# Mutating an antibody Fv against a bacterial tetratricopeptide repeat protein

The Fv covered a mostly helical surface of a bacterial tetratricopeptide repeat protein, where nonpolar and aromatic side chains lay among acidic ones beside a short loop.

Target: MAIQHLQALELAAQGDWNGAHRLIQNYEDSFACMIHGYLHYVEGDKGNAAYWYQRAGRSVPASSLSEEFDRLYNLAKQI

Starting Fv: VH: EVKLVESGPELKKPGETVKISCKASGFNIADRQINWVKQAPGKGLKWMGWIYKLYNRITYADDFKGRFAFSLETSASTAYLQINNLKNEDTATYFCARYKTRRSGIAYWGQGTTLTVSS VL: DIVMTQAPATLSVTPGDRVSLSCRASQSVDDELYWYQQKSHESPRLLLKYATSRASGIPSRFSGSGSGSDFTLTINSVEPEDVGMYYCQNGHPSSPTFGGGTKLEIK

Predicted complex (target, then binder):
């Protein structure tokens, strides 16, 4: 898993939603799909969020937005 | 319905401290970037910075690093702007403001809090 | 930081006039450019987003053009209710600065 996952999450954390989305939309591995789904979940687009999480084999998380960010960020750092 | 309701007008003397509140309804204030904008009498809009609790980030524009502090009280759904050691040049209307979504511009504005600082 | 320059500072017009307001960015902002209207003693109102798209409820006489660093707000036929200040703003996530504004007034 490459550096793009961590880069997309860092862009999101800097308030650069558009930059994060532009980067991650070029990748379709499961982790990229979760990050992509997370970005739509943050903006309240539940339909797109569900689509991208489903592509990663998951449902939209029940946890808070901050808990999900922490989960994804910790996964990206472990790579 | 998204609303931002600010605290009432303030009259202060130089050297004092003010804390302006911005109560949010219709959304979770911790999930959105809350912006502050200054407008001195007869002057244009000046972006002061934002607080984004979701990512634990606060950004201040260069001219507002120092005497200005943003905070949130999530349980009260309220954002705060604190200005310490007030100066005459702090006389202005202060807006809290929020984007609707990404790339949509700032669609939600508080009604503004007028601060007058005079000797 | 990105500097936003608006011109002219003041436009004095007659109702029915077609007017254009200029906004220039010190560097390219692509289409991340927003226009706001502020009437006397009111909060700003979002007018145009992404340089060209009207926000919800904005009359069709308002239109926008430009990309990169040069942008124009056009009011096709000015109405008396359009009196006020007009501001542009770039969409940079860390430094979304405003222009100095253009005052629109009726002769």
């Amino acid at each position: 898993m490459a550096i793009q996952h961590l880069q997309a999450l860092e862009l999101a954390a800097q308030g650069d939603w558009n930059g994060a989305h532009r980067l991650i939309q070029n990748y379709e591995d499961s982790f990229a799909c979760m990050i992509h789904g997370y970005l739509h979940y943050v903006e309240g687009d539940k339909g797109n969020a569900a689509y991208w999480y489903q592509r990663a084999g998951r449902s939209v998380p029940a946890s808070s937005l901050s808990e999900e960010f922490d989960r994804l960020y910790n996964l990206a750092k472990q790579i | 319905e998204v609303k931002l309701v600010e605290s009432g007008p303030e009259l202060k003397k130089p050297g004092e401290t003010v804390k302006i509140s911005c109560k949010a309804s219709g959304f979770n204030i911790a999930d959105r970037q809350i912006n502050w904008v200054k407008q001195a009498p007869g002057k244009g809009l000046k972006w002061m910075g934002w607080i984004y609790k979701l990512y634990n980030r606060i950004t201040y524009a260069d001219d507002f690093k120092g005497r200005f502090a943003f905070s949130l009280e999530t349980s009260a759904s309220t954002a705060y702007l604190q200005i310490n050691n007030l100066k005459n040049e702090d006389t202005a209307t202060y807006f809290c403001a929020r984007y609707k979504t990404r790339r949509s511009g700032i669609a939600y504005w508080g009604q503004g809090t007028t601060l007058t600082v005079s000797s | 930081d990105i500097v936003m320059t608006q011109a002219p500072a003041t436009l004095s017009v007659t109702p029915g006039d077609r007017v254009s307001l200029s906004c220039r960015a010190s560097q390219s902002v692509d289409d991340e450019l927003y226009w706001y209207q502020q009437k006397s003693h009111e909060s700003p109102r979002l007018l145009l987003k992404y340089a060209t798209s009207r926000a919800s409820g904005i009359p069709s006489r308002f239109s926008g053009s430009g990309s990169g660093s040069d942008f124009t707000l056009t009011i096709n036929s000015v109405e008396p209710e359009d009196v006020g200040m007009y501001y542009c703003q770039n969409g940079h996530p860390s430094s979304p600065t405003f222009g100095g504004g253009t005052k629109l007034e009726i002769k």

Numbering is sequential along each chain; binder residues are marked VH or VL, and unmarked residues are the target's. None of these binders was made or assayed; all structures and binding effects are predictions.

## 1. VH L54I

VH Leu54, in CDR-H2, rested against Val42, Leu65 and Ser66. With isoleucine, predicted affinity was higher, and the variant became the baseline. VH Ile54 kept Leu65 and made a backbone hydrogen bond to Ser66, although VH Arg102 lost its salt bridge to Glu43. Branching nearer the backbone may have suited this patch.

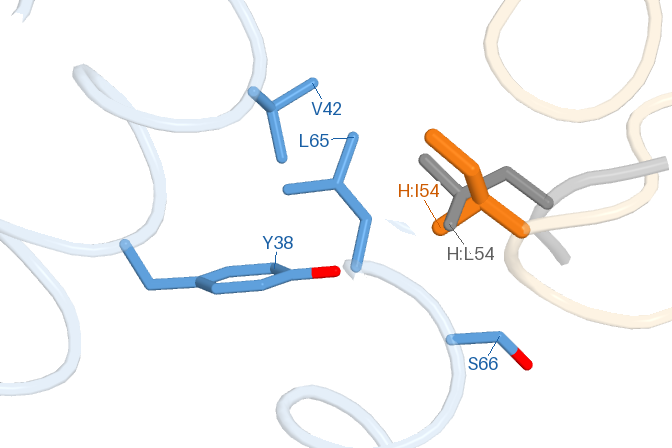
VH L54I near Val42, Leu65 and Ser66, with the old side chain gray, the new one orange and target residues blue. Throughout, dashed lines are the polar contacts of just the one model drawn; the text goes by what most predictions agree on, which may be fewer bonds.

## 2. VH Y55I

Neighboring VH Tyr55 lay against Ala12, Ala13 and Phe69. Isoleucine gave far lower predicted affinity. No reliable pose emerged, perhaps because a short, branched side chain could not cover the same surface as the ring.

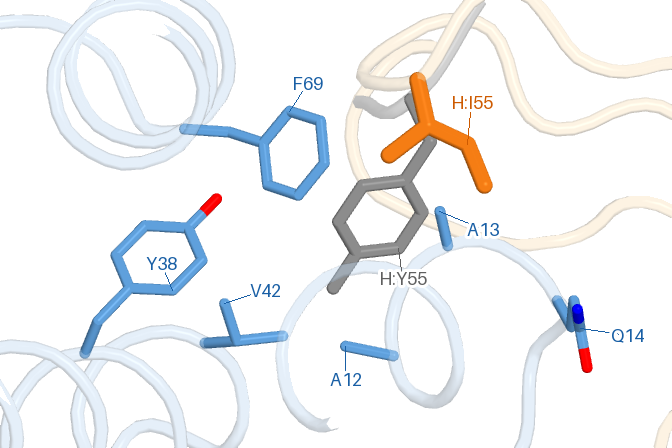
VH Y55I overlaid on the baseline pose, near Ala12, Ala13 and Phe69.

## 3. VH W50F, T101E and R102I

VH Trp50 contacted Gln14. In CDR-H3, VH Thr101 grazed Glu43, while VH Arg102 met Trp17 and Glu43. Predicted affinity was much lower, and the pose was uncertain. Removing a positive charge and adding a negative one near Glu43 may have contributed.

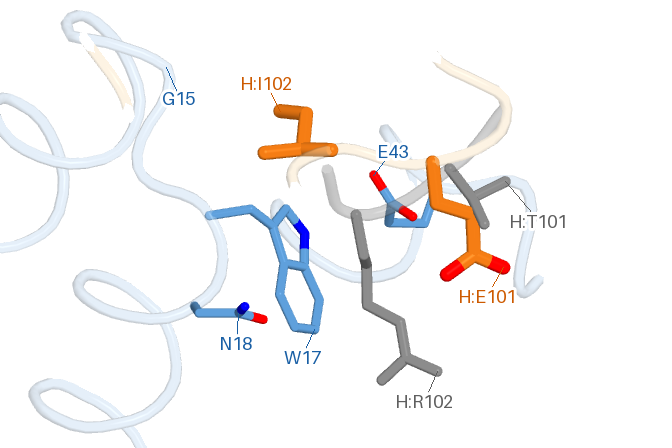
VH R102I and T101E overlaid on the baseline pose, near Trp17 and Glu43.

## 4. VH D31A, Y52F, T101Q and R102W

VH Asp31 touched Leu65, VH Tyr52 brushed Gly15 and Val42, VH Thr101 grazed Glu43, and VH Arg102 met Trp17 and Glu43. Far higher predicted affinity made this variant the baseline.

VH Trp102 spanned Trp17, Val42 and Glu43, and VH Phe52 settled on Gly15. VH Ala31 made only glancing contact, and VH Gln101 nothing persistent. Elsewhere, VH Gln33 gained a hydrogen bond to the Gln14 backbone, VH Ile54 reached Val42 and VH Tyr55 reached Tyr38, while VL Pro93 left Asp16. Broader nonpolar packing probably helped, though no mutation could be credited alone.

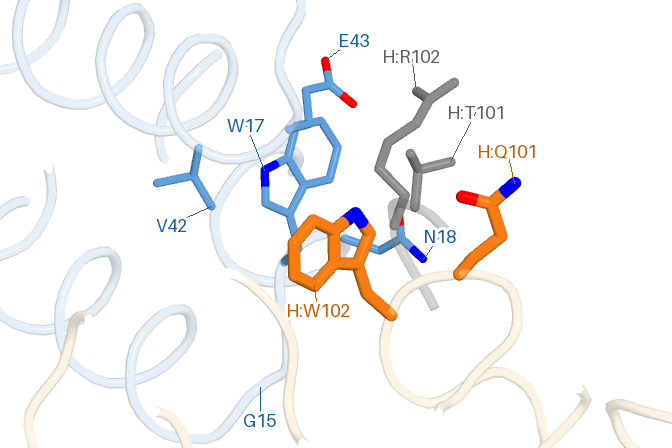
VH R102W and T101Q near Trp17, Val42 and Glu43.

## 5. VH Y55F, R57T and W102V; VL P93G

VH Tyr55 and VH Trp102 occupied their aromatic patches, VH Arg57 formed a salt bridge with Glu10 and touched Ala13, and VL Pro93 skimmed Gln14. The combination had far lower predicted affinity. It could not be placed reliably, plausibly because it gave up both a charge pair and a large ring.

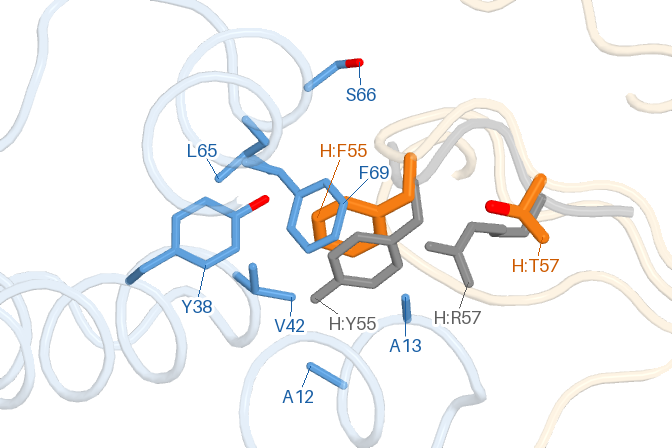
VH Y55F and R57T overlaid on the baseline pose, near Ala13, Tyr38 and Phe69.

## 6. VH N28S, A31G, R32Q and Y55T

In CDR-H1, VH Asn28 brushed Leu65, VH Ala31 brushed Val42 and Leu65, and VH Arg32 grazed Glu43. VH Tyr55 contacted Ala12, Ala13, Tyr38 and Phe69. Predicted affinity came out far lower, with no dependable pose. Losing the tyrosine was the likeliest cause, given variant 2.

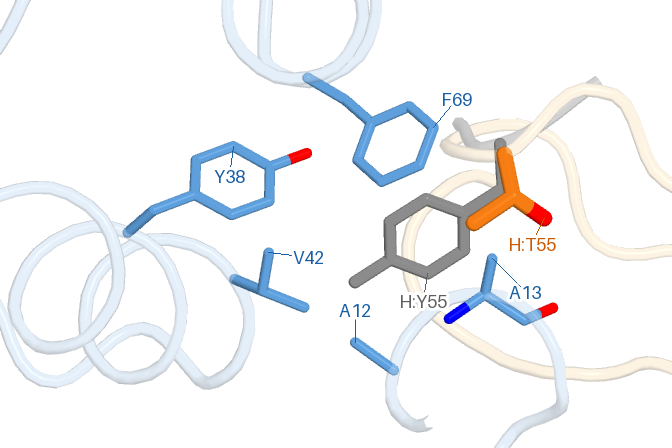
VH Y55T overlaid on the baseline pose, near Ala12, Tyr38 and Phe69.

## 7. VH F52L, Y55N and R57P

Within CDR-H2, VH Phe52 covered Gly15, VH Tyr55 filled the Phe69 patch, and VH Arg57 paired with Glu10. Replacing them left predicted affinity much lower and the pose unresolved. Two rings and a charge were gone, and proline may also have distorted the loop.

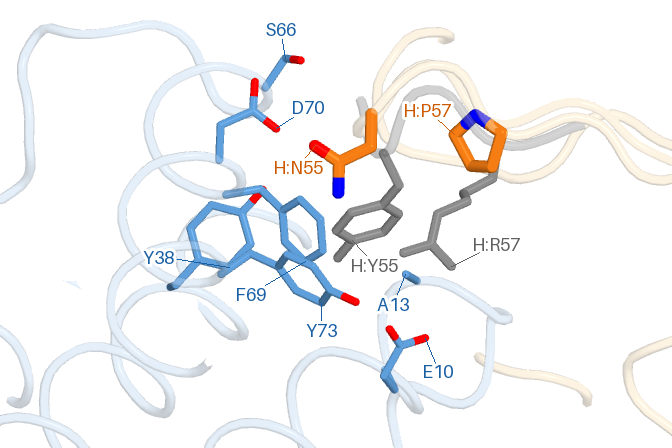
VH Y55N and R57P overlaid on the baseline pose, near Glu10, Tyr38 and Phe69.

## 8. VH K100P and A107P; VL E32K

VH Lys100, VH Ala107 and VL Glu32 had no lasting target contacts. Predicted affinity was higher, and all three mutations entered the baseline.

The prolines stayed off the target, and VL Lys32 sat near Arg22, a normally unfavorable pairing of like charges. However, VH Gln101 gained a backbone hydrogen bond to Asn18, and VL Pro93 met Gly15 and Asp16 as VH Arg103 left Gly15. The prolines may have steadied CDR-H3, but their effect was not isolated.

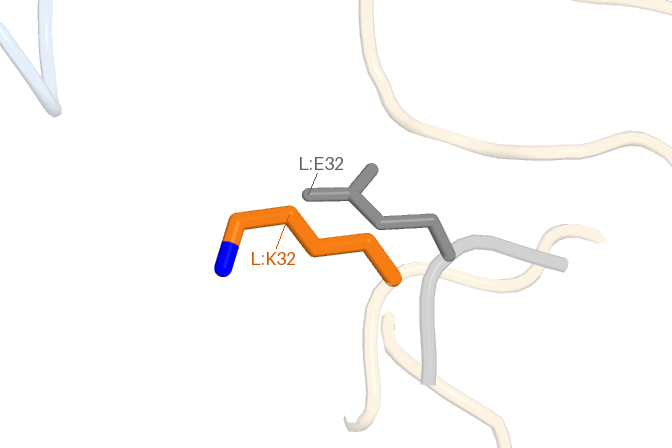
VL E32K, with no target residue close enough to draw.

## 9. VH F52D, R57H and R103L

VH Phe52 lay on Gly15, VH Arg57 engaged Glu10 and Ala13, and VH Arg103 just reached Asn18. This variant's predicted affinity was far lower. No convincing pose appeared; removing two arginines and adding aspartate probably suited the acidic surface poorly.

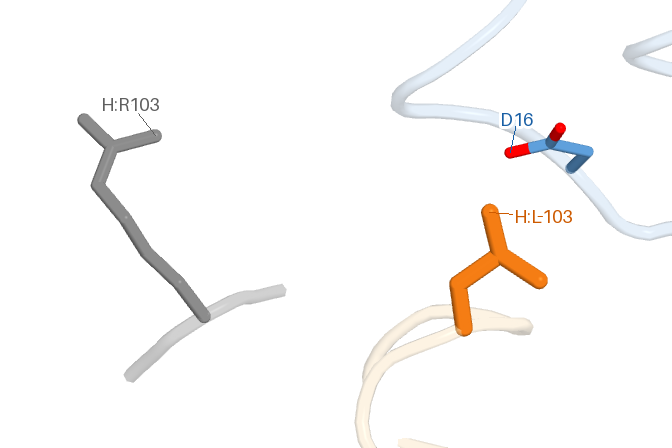
VH R103L overlaid on the baseline pose, near Asp16.

## 10. VH Q33Y, W50H and Y55V

VH Gln33 and VH Trp50 both engaged Gln14, while VH Tyr55 covered the Phe69 patch. Much lower predicted affinity followed, without a trustworthy pose. Both the Gln14 hydrogen bond and the aromatic packing may have suffered.

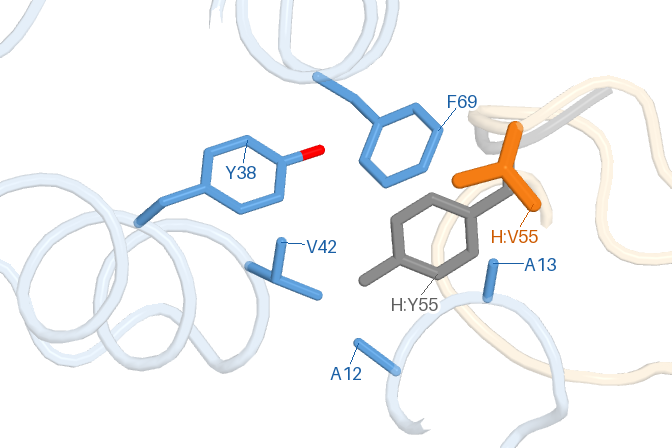
VH Y55V overlaid on the baseline pose, near Ala13, Tyr38 and Phe69.

## 11. VH I54L

VH Ile54 touched Val42 and Leu65, with a backbone hydrogen bond to Ser66. On reversion to leucine, predicted affinity was far lower. Leucine kept those contacts and also leaned on Ser66, while VH Gln101 lost its bond to Asn18. The preference agreed with variant 1, but local contacts did not explain its size.

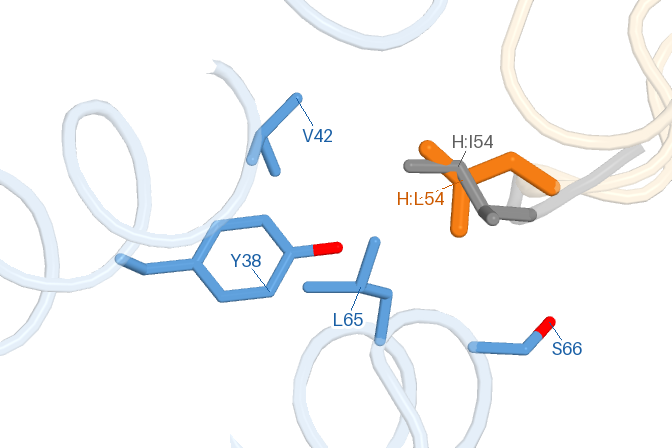
VH I54L near Val42, Leu65 and Ser66.

## 12. VH S104E

VH Ser104, in CDR-H3, made no persistent target contact. Predicted affinity was essentially unchanged with glutamate, and the baseline was retained. The new side chain also stayed clear. The bond from VH Gln101 to Asn18 disappeared here too, suggesting that its loss alone cost little.

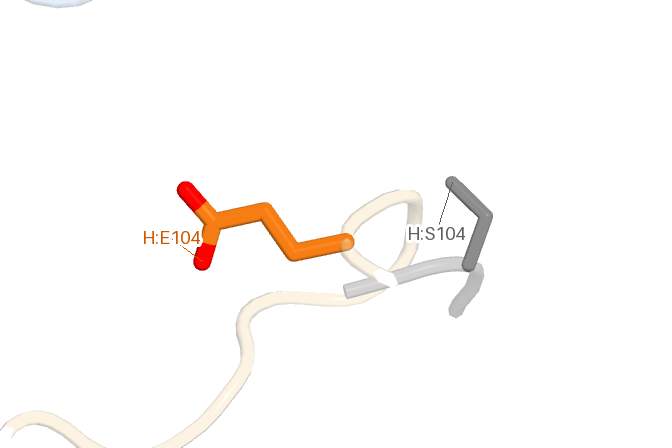
VH S104E, with no target residue within drawing range.

## 13. VH F52L and R103K; VL Y50I

VH Phe52 covered Gly15, while VH Arg103 and VL Tyr50 skimmed Asn18. Together the mutations gave lower predicted affinity. VH Leu52 only brushed Ala12, Ala13 and Gly15, VH Lys103 still grazed Asn18, and VL Ile50 had no stable contact. VH Gln33 lost its hydrogen bond. A flat ring may fit better over glycine, which leaves the backbone exposed.

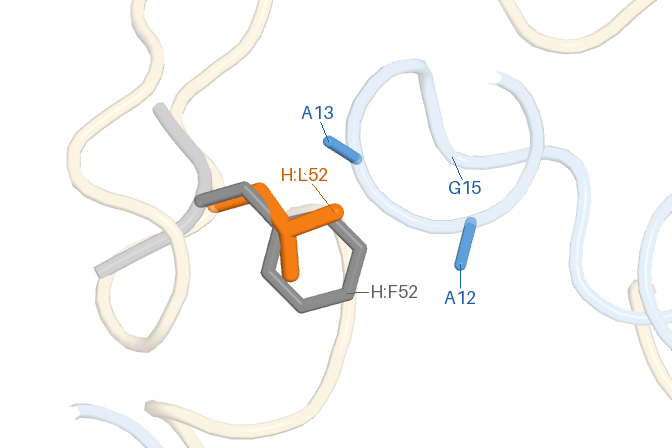
VH F52L near Ala12, Ala13 and Gly15.

## 14. VH A31S and I54F; VL Y50F

VH Ile54 sat against Val42 and Leu65, which VH Ala31 touched lightly; VL Tyr50 grazed Asn18. Predicted affinity proved far lower, and placement was unreliable. Phenylalanine may have been too bulky for a site that distinguished even leucine from isoleucine.

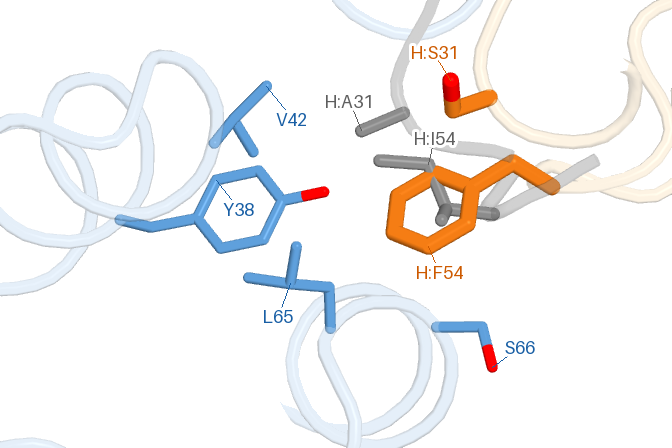
VH I54F and A31S near Val42, Leu65 and Ser66.

## 15. VH R57Y; VL Y50N, P93T and S94D

VH Arg57 paired with Glu10, and VL Pro93 rested on Gly15 and Asp16. VL Tyr50 and VL Ser94 brushed Asn18 and Gln14, respectively. The result was much lower predicted affinity and no settled pose. Losing the salt bridge or the proline could each have contributed.

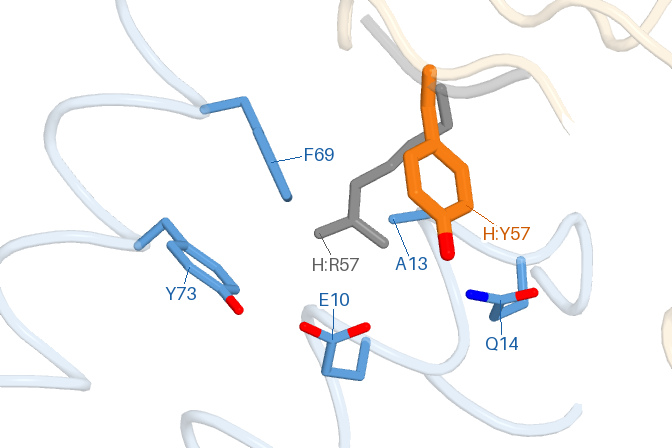
VH R57Y overlaid on the baseline pose, near Glu10, Ala13 and Tyr73.

## 16. VH W50Y

VH Trp50, in CDR-H2, pressed against Gln14. With tyrosine there, predicted affinity was far lower. The smaller ring scarcely reached Ala13 and Gln14, and VH Gln33 lost its hydrogen bond. Tryptophan's breadth probably supported both interactions with Gln14.

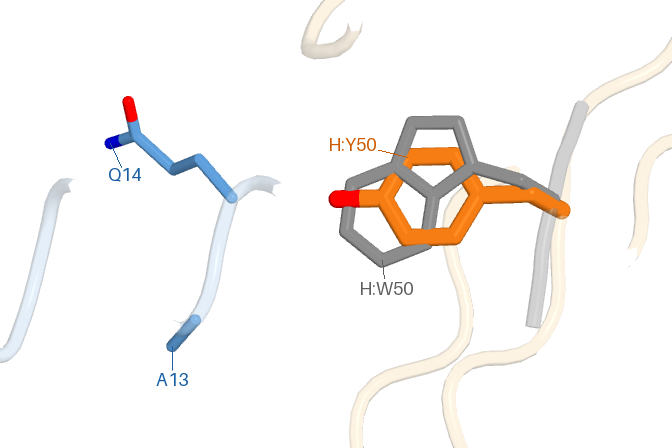
VH W50Y near Ala13 and Gln14.

## 17. VL P93E

VL Pro93, in CDR-L3, lay against Gly15 and Asp16 in the target's loop. Glutamate brought much lower predicted affinity. It found no lasting contact, and VH Gln101 lost its bond to Asn18. Lost proline packing and repulsion from Asp16 were plausible causes.

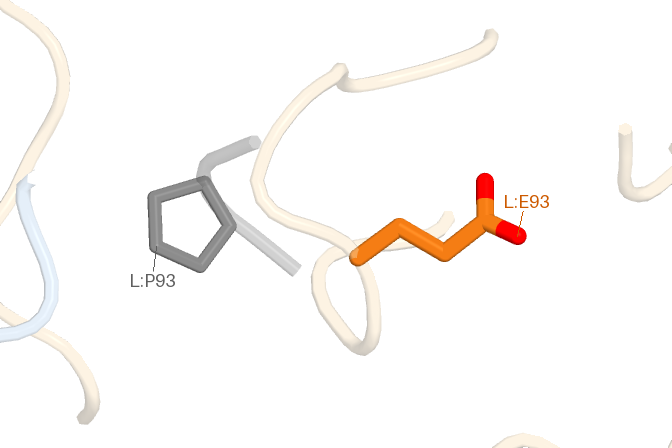
VL P93E, with the baseline binder overlaid on the new pose and no target residue close enough to draw.

## The final design and what the target favored

Variant 8 was best overall, with a confidently modelled interface and far higher predicted affinity than the start. It carried VH D31A, Y52F, L54I, K100P, T101Q, R102W and A107P, plus VL E32K.

Final Fv: VH: EVKLVESGPELKKPGETVKISCKASGFNIAARQINWVKQAPGKGLKWMGWIFKIYNRITYADDFKGRFAFSLETSASTAYLQINNLKNEDTATYFCARYPQWRSGIPYWGQGTTLTVSS VL: DIVMTQAPATLSVTPGDRVSLSCRASQSVDDKLYWYQQKSHESPRLLLKYATSRASGIPSRFSGSGSGSDFTLTINSVEPEDVGMYYCQNGHPSSPTFGGGTKLEIK

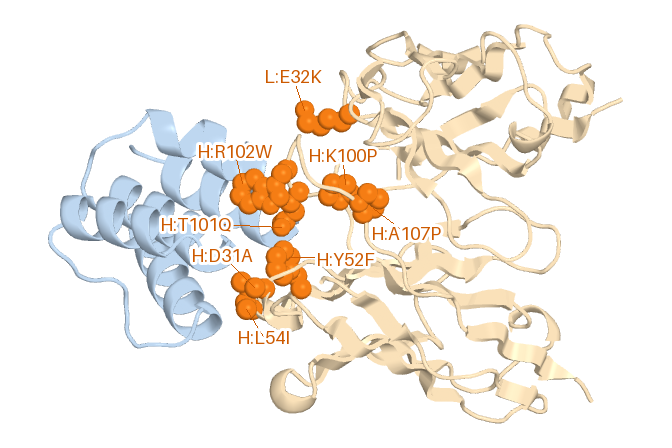
The final complex, with the target pale blue, the binder pale orange and side chains differing from the start as orange spheres.

The predictions favored an interface centered on CDR-H2. Single mutations supported broad VH Trp50 against Gln14, beta-branched VH Ile54 against Val42 and Leu65, aromatic VH Tyr55 across Ala12, Ala13, Tyr38 and Phe69, and compact VL Pro93 on Gly15 and Asp16. Less direct evidence from combined mutations favored VH Phe52 over Gly15, VH Trp102 beside Trp17, positive VH Arg57 opposite Glu10, hydrogen-bonding VH Gln33 at Gln14, and prolines in CDR-H3.

The predictions argued against a smaller ring at VH 50, leucine or possibly anything bulkier at VH 54, small nonaromatic residues at VH 55, and acidic side chains facing the Gly15–Asp16 loop.